# Nanobody replacements at a helical site on a Holophagaceae protein

A binder at this site had to cover a nonpolar patch of leucine, isoleucine and valine while accommodating serine hydroxyls and a charged rim. The target was an Fe/B12 periplasmic-binding domain-containing protein from Holophagaceae, possibly a single domain of it, and the binder was a nanobody. Nothing was tested at the bench: all structures and binding effects came from computation.

Target sequence: MQIARTGSREISITGNIKTTDDYLAIRRMAQDLVEEGVTAITFLIDASLSMPSSVIGYFVKLVKRDKIALRMVIEDPRLLELLEELGLKDAFGAVGKTA

Starting nanobody: QVQLVESGGGLVQAGGSLRLSCAASGRGFSIYMAGWFRQAPGKERDIVAAIRWDTGKTYYADSVKGRFTISRDNAKNTVYLQMNSLKPEDTAVYYCNALAIYDGTDFFTASWGQGTQVTVSS

Modelled complex:
């Protein structure tokens, strides 16, 4: 997985989100934005077909505890289907890229 | 810490069935989501199924849809995986995973069980 800040409130993730290091990198970069005082974060996720439960748990914390408005632009329909079937699509603001 | 204990694995012939159980124990936690993952030798650990605790919404990997059913018993803090129509390619160590929040904290913690071997012979 590669991760980069691509805007003042935007984070881009390429490759598959799988490992503990992937979770730590996502958490670190998103927390930097939270500490800067943002109230919304957009994630661009271009290749991941799944998401570890630790990453899901972190995003739930961002939404419910930190009150961050999330948006996720998801390229792979398998990840979008996973989030939709678990009832997380609306909470995470997840949409497909072709929309 | 939430502790997860799996049971129900074993050796079964192709076409057979098994039911896995995973009991969560500990103090002062609420489960948000639980799931089953599997790892065959030389392969990465992959999601099999997941269930959202509060809503009962479920997710299944394409390779198991229609054959496996995940369920939960809220009173027992237990998640189940009913595996029907088993195939040799289902042979793997099956791991329980739970995403929980502890009372007095503001973050979720993921926990894993020890794994249970499922072997499907032809």

Numbering ran sequentially along each chain, without an antibody scheme. Each step was made from, and compared with, the working design, the best so far. Replaced residues always belonged to the binder, and the partners they touched to the target.

## 1. Asp106Asn

Asp106 in CDR3, which lay against target Arg65, became Asn. Predicted affinity decreased, and the starting design was kept. No reliable pose emerged to explain why.

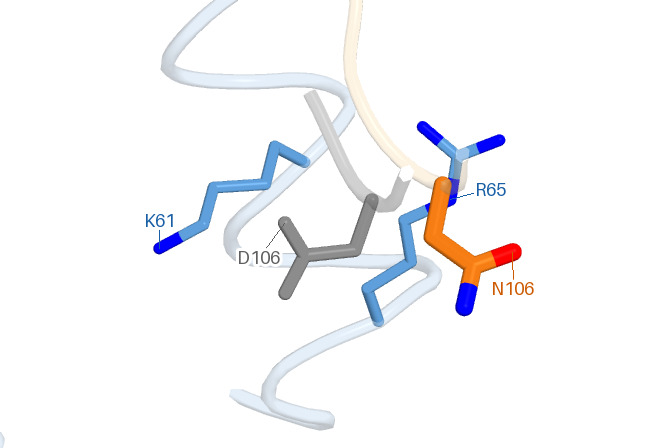
Asp106Asn near target Lys61 and Arg65, with the old side chain gray, the new one orange and target residues blue. Each close-up shows one of several predicted models, with close polar atoms joined by dashes; only those that persist from model to model count as bonds in the text.

## 2. Arg52Ser, Phe108Tyr, Ala110Val

Arg52 in CDR2 hydrogen-bonded to the target backbone at Leu86 and Gly87. In CDR3, Phe108 rested on Gly57 and Val60, and Ala110 grazed Ser53 and Ser54. Replacing all three made the modelled interface deteriorate sharply. The pose was uncertain, but serine was probably too short to reproduce arginine's bonds.

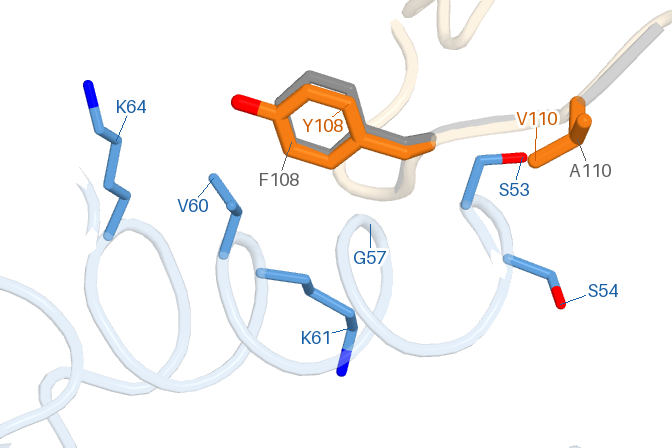
Phe108Tyr and Ala110Val laid onto the earlier pose, near target Ser53, Ser54, Gly57 and Val60.

## 3. Ile101Glu, Asp106Ser, Phe107Asp

Within CDR3, Ile101 brushed target Arg65, Asp106 leaned on it, and Phe107 lay against Lys61. With these replacements predicted affinity increased, giving a new working design. Ser106 still met Arg65, Asp107 only skimmed Lys61, and Glu101 had no stable partner. A more acidic loop may have suited this basic edge, although no replacement could be credited alone.

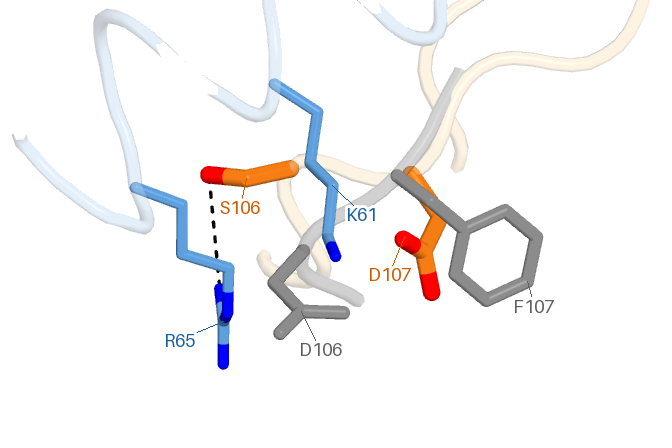
Asp106Ser and Phe107Asp beside target Lys61 and Arg65.

## 4. Leu99Val

Leu99 in CDR3 covered target Ser53, Ile56 and Gly57. On shortening it to valine, the modelled interface deteriorated. Val99 reached only Ser53, suggesting that leucine's length was needed to cover the helix.

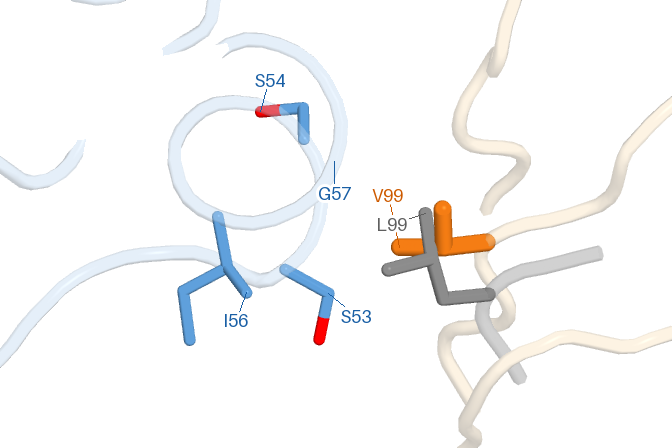
Leu99Val with target Ser53, Ser54, Ile56 and Gly57.

## 5. Thr55Gly, Ala110Asp

Thr55 in CDR2 had no lasting target contact, while Ala110 now sat against Ser53 and Ser54. The modelled interface improved, and both replacements were carried forward. Asp110 kept that packing and hydrogen-bonded to Ser53, binder Tyr32 gained contact with Leu88, and Gly55 stayed unengaged. Pairing a carboxylate with a hydroxyl plausibly helped, though its effect was not isolated.

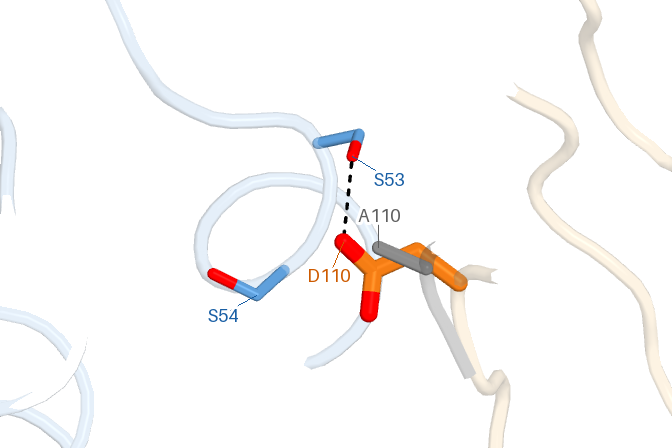
Ala110Asp beside target Ser53 and Ser54.

## 6. Ala100Leu

Ala100 in CDR3, which had no consistent target partner, became leucine. Predicted affinity increased, and Leu100 joined the working design. It found no partner either, but the pose shifted. Binder Tyr32 and Met33 gained target Gly57, and Met33 also reached Ser53, while Tyr32 left Leu88 and binder Arg52 and Lys57 left Gly87. The benefit was presumably indirect, perhaps through loop shape.

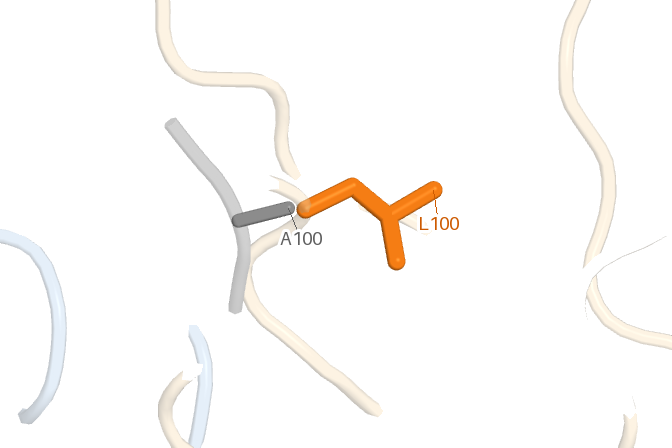
Ala100Leu, with the old binder laid onto the new pose and no target residue close enough to draw.

## 7. Ala34Val, Ile51Ala, Glu101Asp

By now the backbone of Ala34 in CDR1 hydrogen-bonded to target Ser53, and Glu101 formed a salt bridge with Arg65. Ile51 in CDR2 grazed Leu86. A large decrease in predicted affinity followed. Asp101 kept the bridge and Ala51 the light contact, but the pose moved and binder positions 34 and 35 lost their backbone bonds to Ser53. Branched valine may have disturbed that close approach.

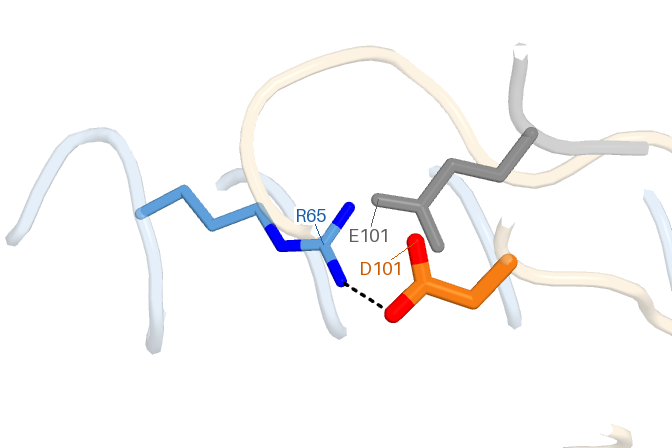
Glu101Asp opposite target Arg65.

## 8. Gly35Ser, Gly104Leu, Thr109Arg

Gly35 in CDR1 bonded to target Ser53 through its backbone. In CDR3, Gly104 had no steady contact and Thr109 brushed Tyr23. The modelled interface deteriorated markedly. Ser35 kept the backbone bond and added another to Ser53, yet binder Met33 lost Leu86, and neither Leu104 nor Arg109 engaged the target. Crowding at position 35 was one possible cause.

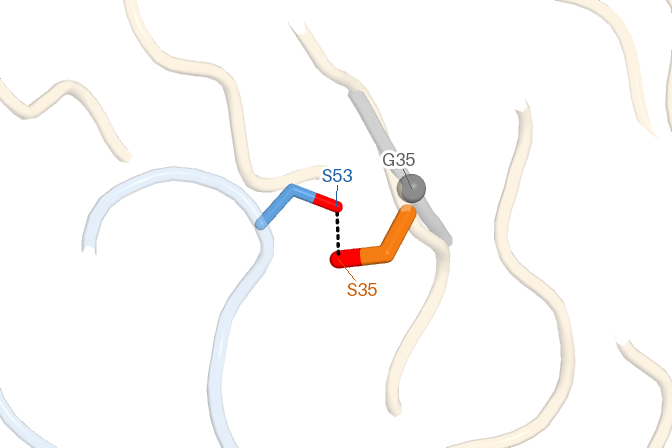
Gly35Ser next to target Ser53.

## 9. Ala98Tyr, Glu101Asp

Ala98 in CDR3 lightly touched target Ser54, and Glu101 paired with Arg65. Predicted affinity decreased steeply, and no dependable pose remained. Because Asp101 had preserved the salt bridge in step 7, tyrosine's bulk was the likelier problem, though both may have contributed.

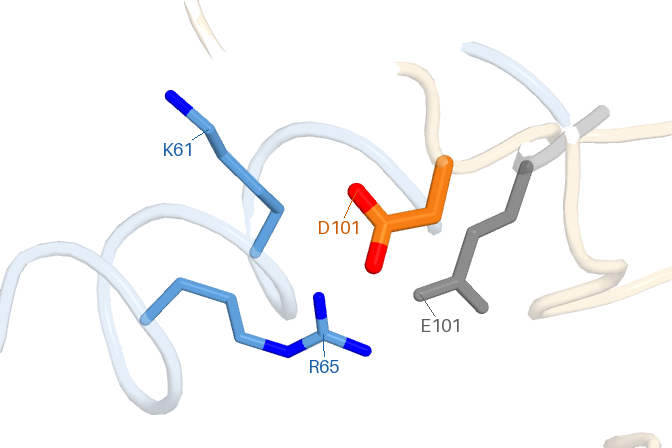
Glu101Asp laid onto the earlier pose, near target Lys61 and Arg65.

## 10. Ala34Thr, Lys57Met, Thr58His

Ala34 made its backbone bond to target Ser53. In CDR2, Lys57 lay on Leu86, and Thr58 skimmed Glu85 and Leu86. The modelled interface deteriorated greatly. Met57 covered Leu86 and Gly87, and His58 remained peripheral, but Thr34 lost the bond as the pose shifted. As in step 7, branching at position 34 may have been responsible.

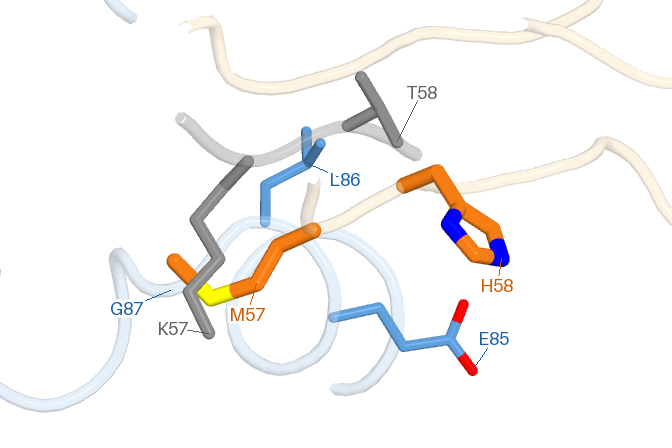
Lys57Met and Thr58His by target Glu85, Leu86 and Gly87.

## 11. Gly35Leu

Gly35, with its backbone bond to target Ser53, was replaced alone by leucine. Predicted affinity decreased substantially. Leu35 pressed on Ser53 without the bond, and in the altered pose binder Tyr32 and Met33 left target Gly57. The side chain apparently displaced CDR1.

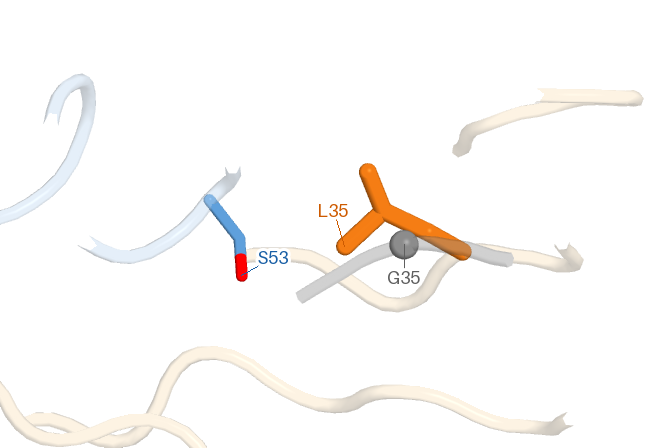
Gly35Leu against target Ser53.

## 12. Tyr59Ile

Tyr59 in CDR2 spanned target Leu82, Glu85 and Leu86. With isoleucine there, the modelled interface deteriorated severely and no pose could be trusted. A broad ring probably covered this helix face better than a short, branched chain.

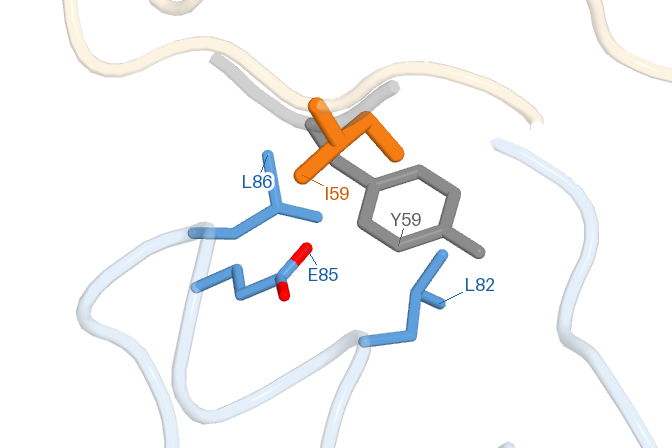
Tyr59Ile facing target Leu82, Glu85 and Leu86.

## 13. Asn97Glu, Asp110Met

Asn97 in CDR3 hydrogen-bonded to the backbone of target Ser53 and Ser54 and to the Ser54 side chain. Asp110 now bonded to Thr20 and Ser54 and lay against Tyr23. Predicted affinity decreased sharply. Glu97 kept and extended the polar contacts, but Met110 retained only packing, and binder Trp112 lost Pro52. The missing bonds at 110, or a longer, charged residue at 97, could account for this.

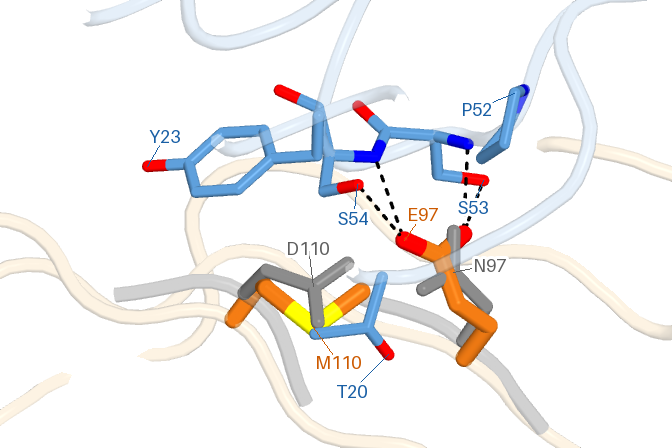
Asn97Glu and Asp110Met among target Thr20, Tyr23, Pro52, Ser53 and Ser54.

## 14. Asn97Tyr

Asn97, bonded to target Ser53 and Ser54, became tyrosine. The modelled interface deteriorated greatly, leaving no credible pose. The ring was probably too large for a space that suited a compact amide.

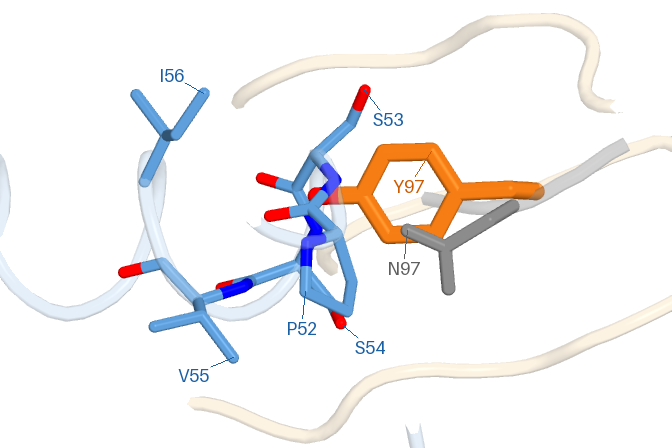
Asn97Tyr laid onto the earlier pose, near target Pro52, Ser53, Ser54 and Ile56.

## 15. Tyr32Trp, Ala98Thr

Tyr32 in CDR1 rested on target Gly57 and Val60, and Ala98 grazed Ser54. Enlarging both brought a large decrease in predicted affinity. The pose was unresolved, so crowding at either position remained a conjecture.

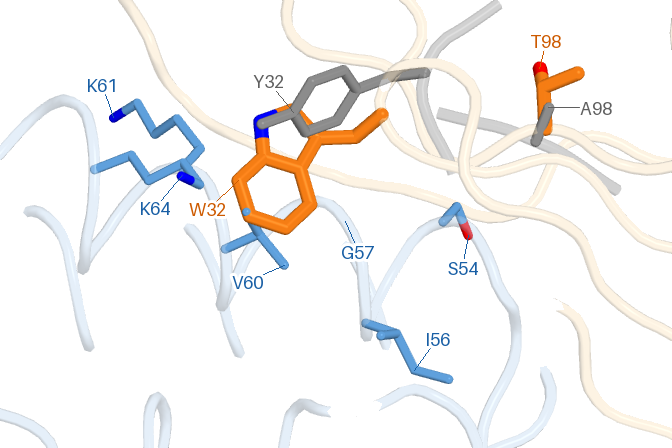
Tyr32Trp and Ala98Thr laid onto the earlier pose, near target Ser54, Gly57 and Val60.

## 16. Tyr59Lys, Gly104Ala, Asp107Glu

Tyr59 covered target Leu82, Glu85 and Leu86, Gly104 was unengaged, and Asp107 now brushed Arg27. The modelled interface deteriorated heavily, with no convincing pose. Given step 12, losing the ring was the most plausible cause, despite lysine's potential to pair with Glu85.

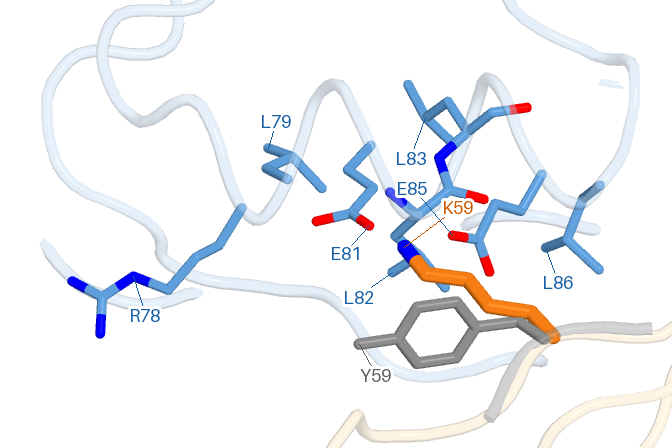
Tyr59Lys laid onto the earlier pose, near target Glu81, Leu82, Glu85 and Leu86.

## 17. Gly35Tyr

Tyrosine replaced Gly35, whose backbone bonded to target Ser53. Predicted affinity decreased considerably. Tyr35 bonded to the Met51 backbone and lay on Ser53, but the original bond vanished, and the shifted pose pulled binder Tyr32 and Met33 off target Gly57. The serine, leucine and tyrosine variants together suggested little room for a side chain here.

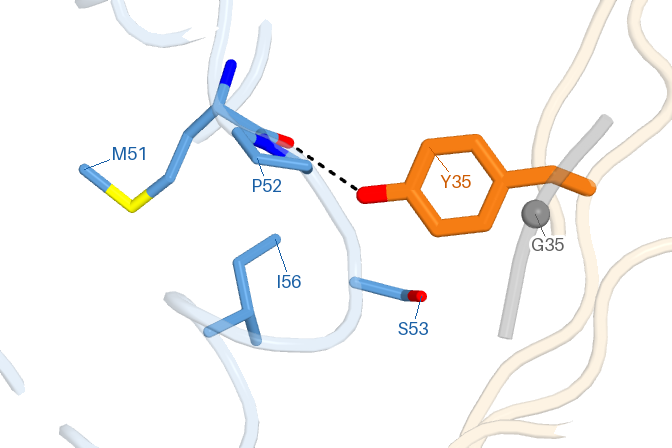
Gly35Tyr near target Met51, Pro52, Ser53 and Ile56.

## 18. Asp107Phe, Thr109Gln, Ala at position 110 (Asp110Ala)

Asp107 and Thr109 lightly touched target Arg27 and Tyr23, respectively, while Asp110 bonded to Thr20 and Ser54. The modelled interface deteriorated. Phe107 and Gln109 had no stable partners, and Ala110 met only Tyr23. Losing the aspartate's hydrogen bonds probably contributed, consistent with step 13.

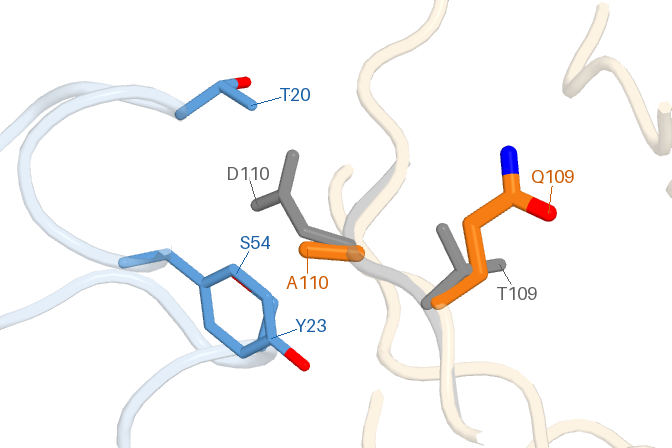
Asp110Ala and Thr109Gln beside target Thr20, Tyr23 and Ser54.

## The final design

The design from step 6 was the best overall, carrying Thr55Gly, Ala100Leu, Ile101Glu, Asp106Ser, Phe107Asp and Ala110Asp. Its modelled interface was confidently placed and greatly improved over the start.

Final nanobody: QVQLVESGGGLVQAGGSLRLSCAASGRGFSIYMAGWFRQAPGKERDIVAAIRWDGGKTYYADSVKGRFTISRDNAKNTVYLQMNSLKPEDTAVYYCNALLEYDGTSDFTDSWGQGTQVTVSS

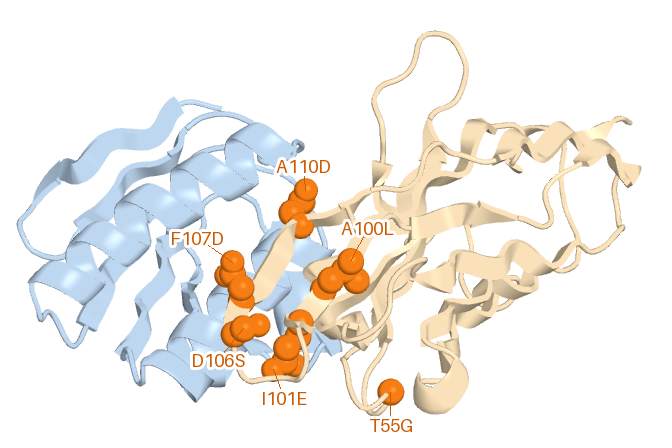
The whole final complex, with the target pale blue, the binder pale orange and side chains that differ from the start as orange spheres.

## What the predictions favored

The predictions favored a close polar fit around target Ser53 and Ser54. On the binder, this meant small Ala34 and Gly35 offering backbone hydrogen bonds, a compact amide at Asn97, and a carboxylate at Asp110 that also reached target Thr20.

Nonpolar coverage surrounded this center. Binder Tyr59 laid a ring across target Leu82 and Leu86, Met33 covered Ile56 and Leu86, Tyr32 met Gly57 and Val60, and position 99 was better served by leucine than valine. At the rim, binder Arg52 bonded to the Leu86 backbone, while binder Glu101, Glu44 and Lys65 paired with target Arg65, Lys18 and Glu85, respectively.

The clearest changes to avoid were bulk at binder positions 35 and 97, loss of the ring at 59, and shortening at 99. Evidence from combined replacements also argued against branching at 34, enlarging 98, and nonpolar residues at 110. Extra contacts did not raise predicted affinity when they came at the expense of the close fit around the target's serines.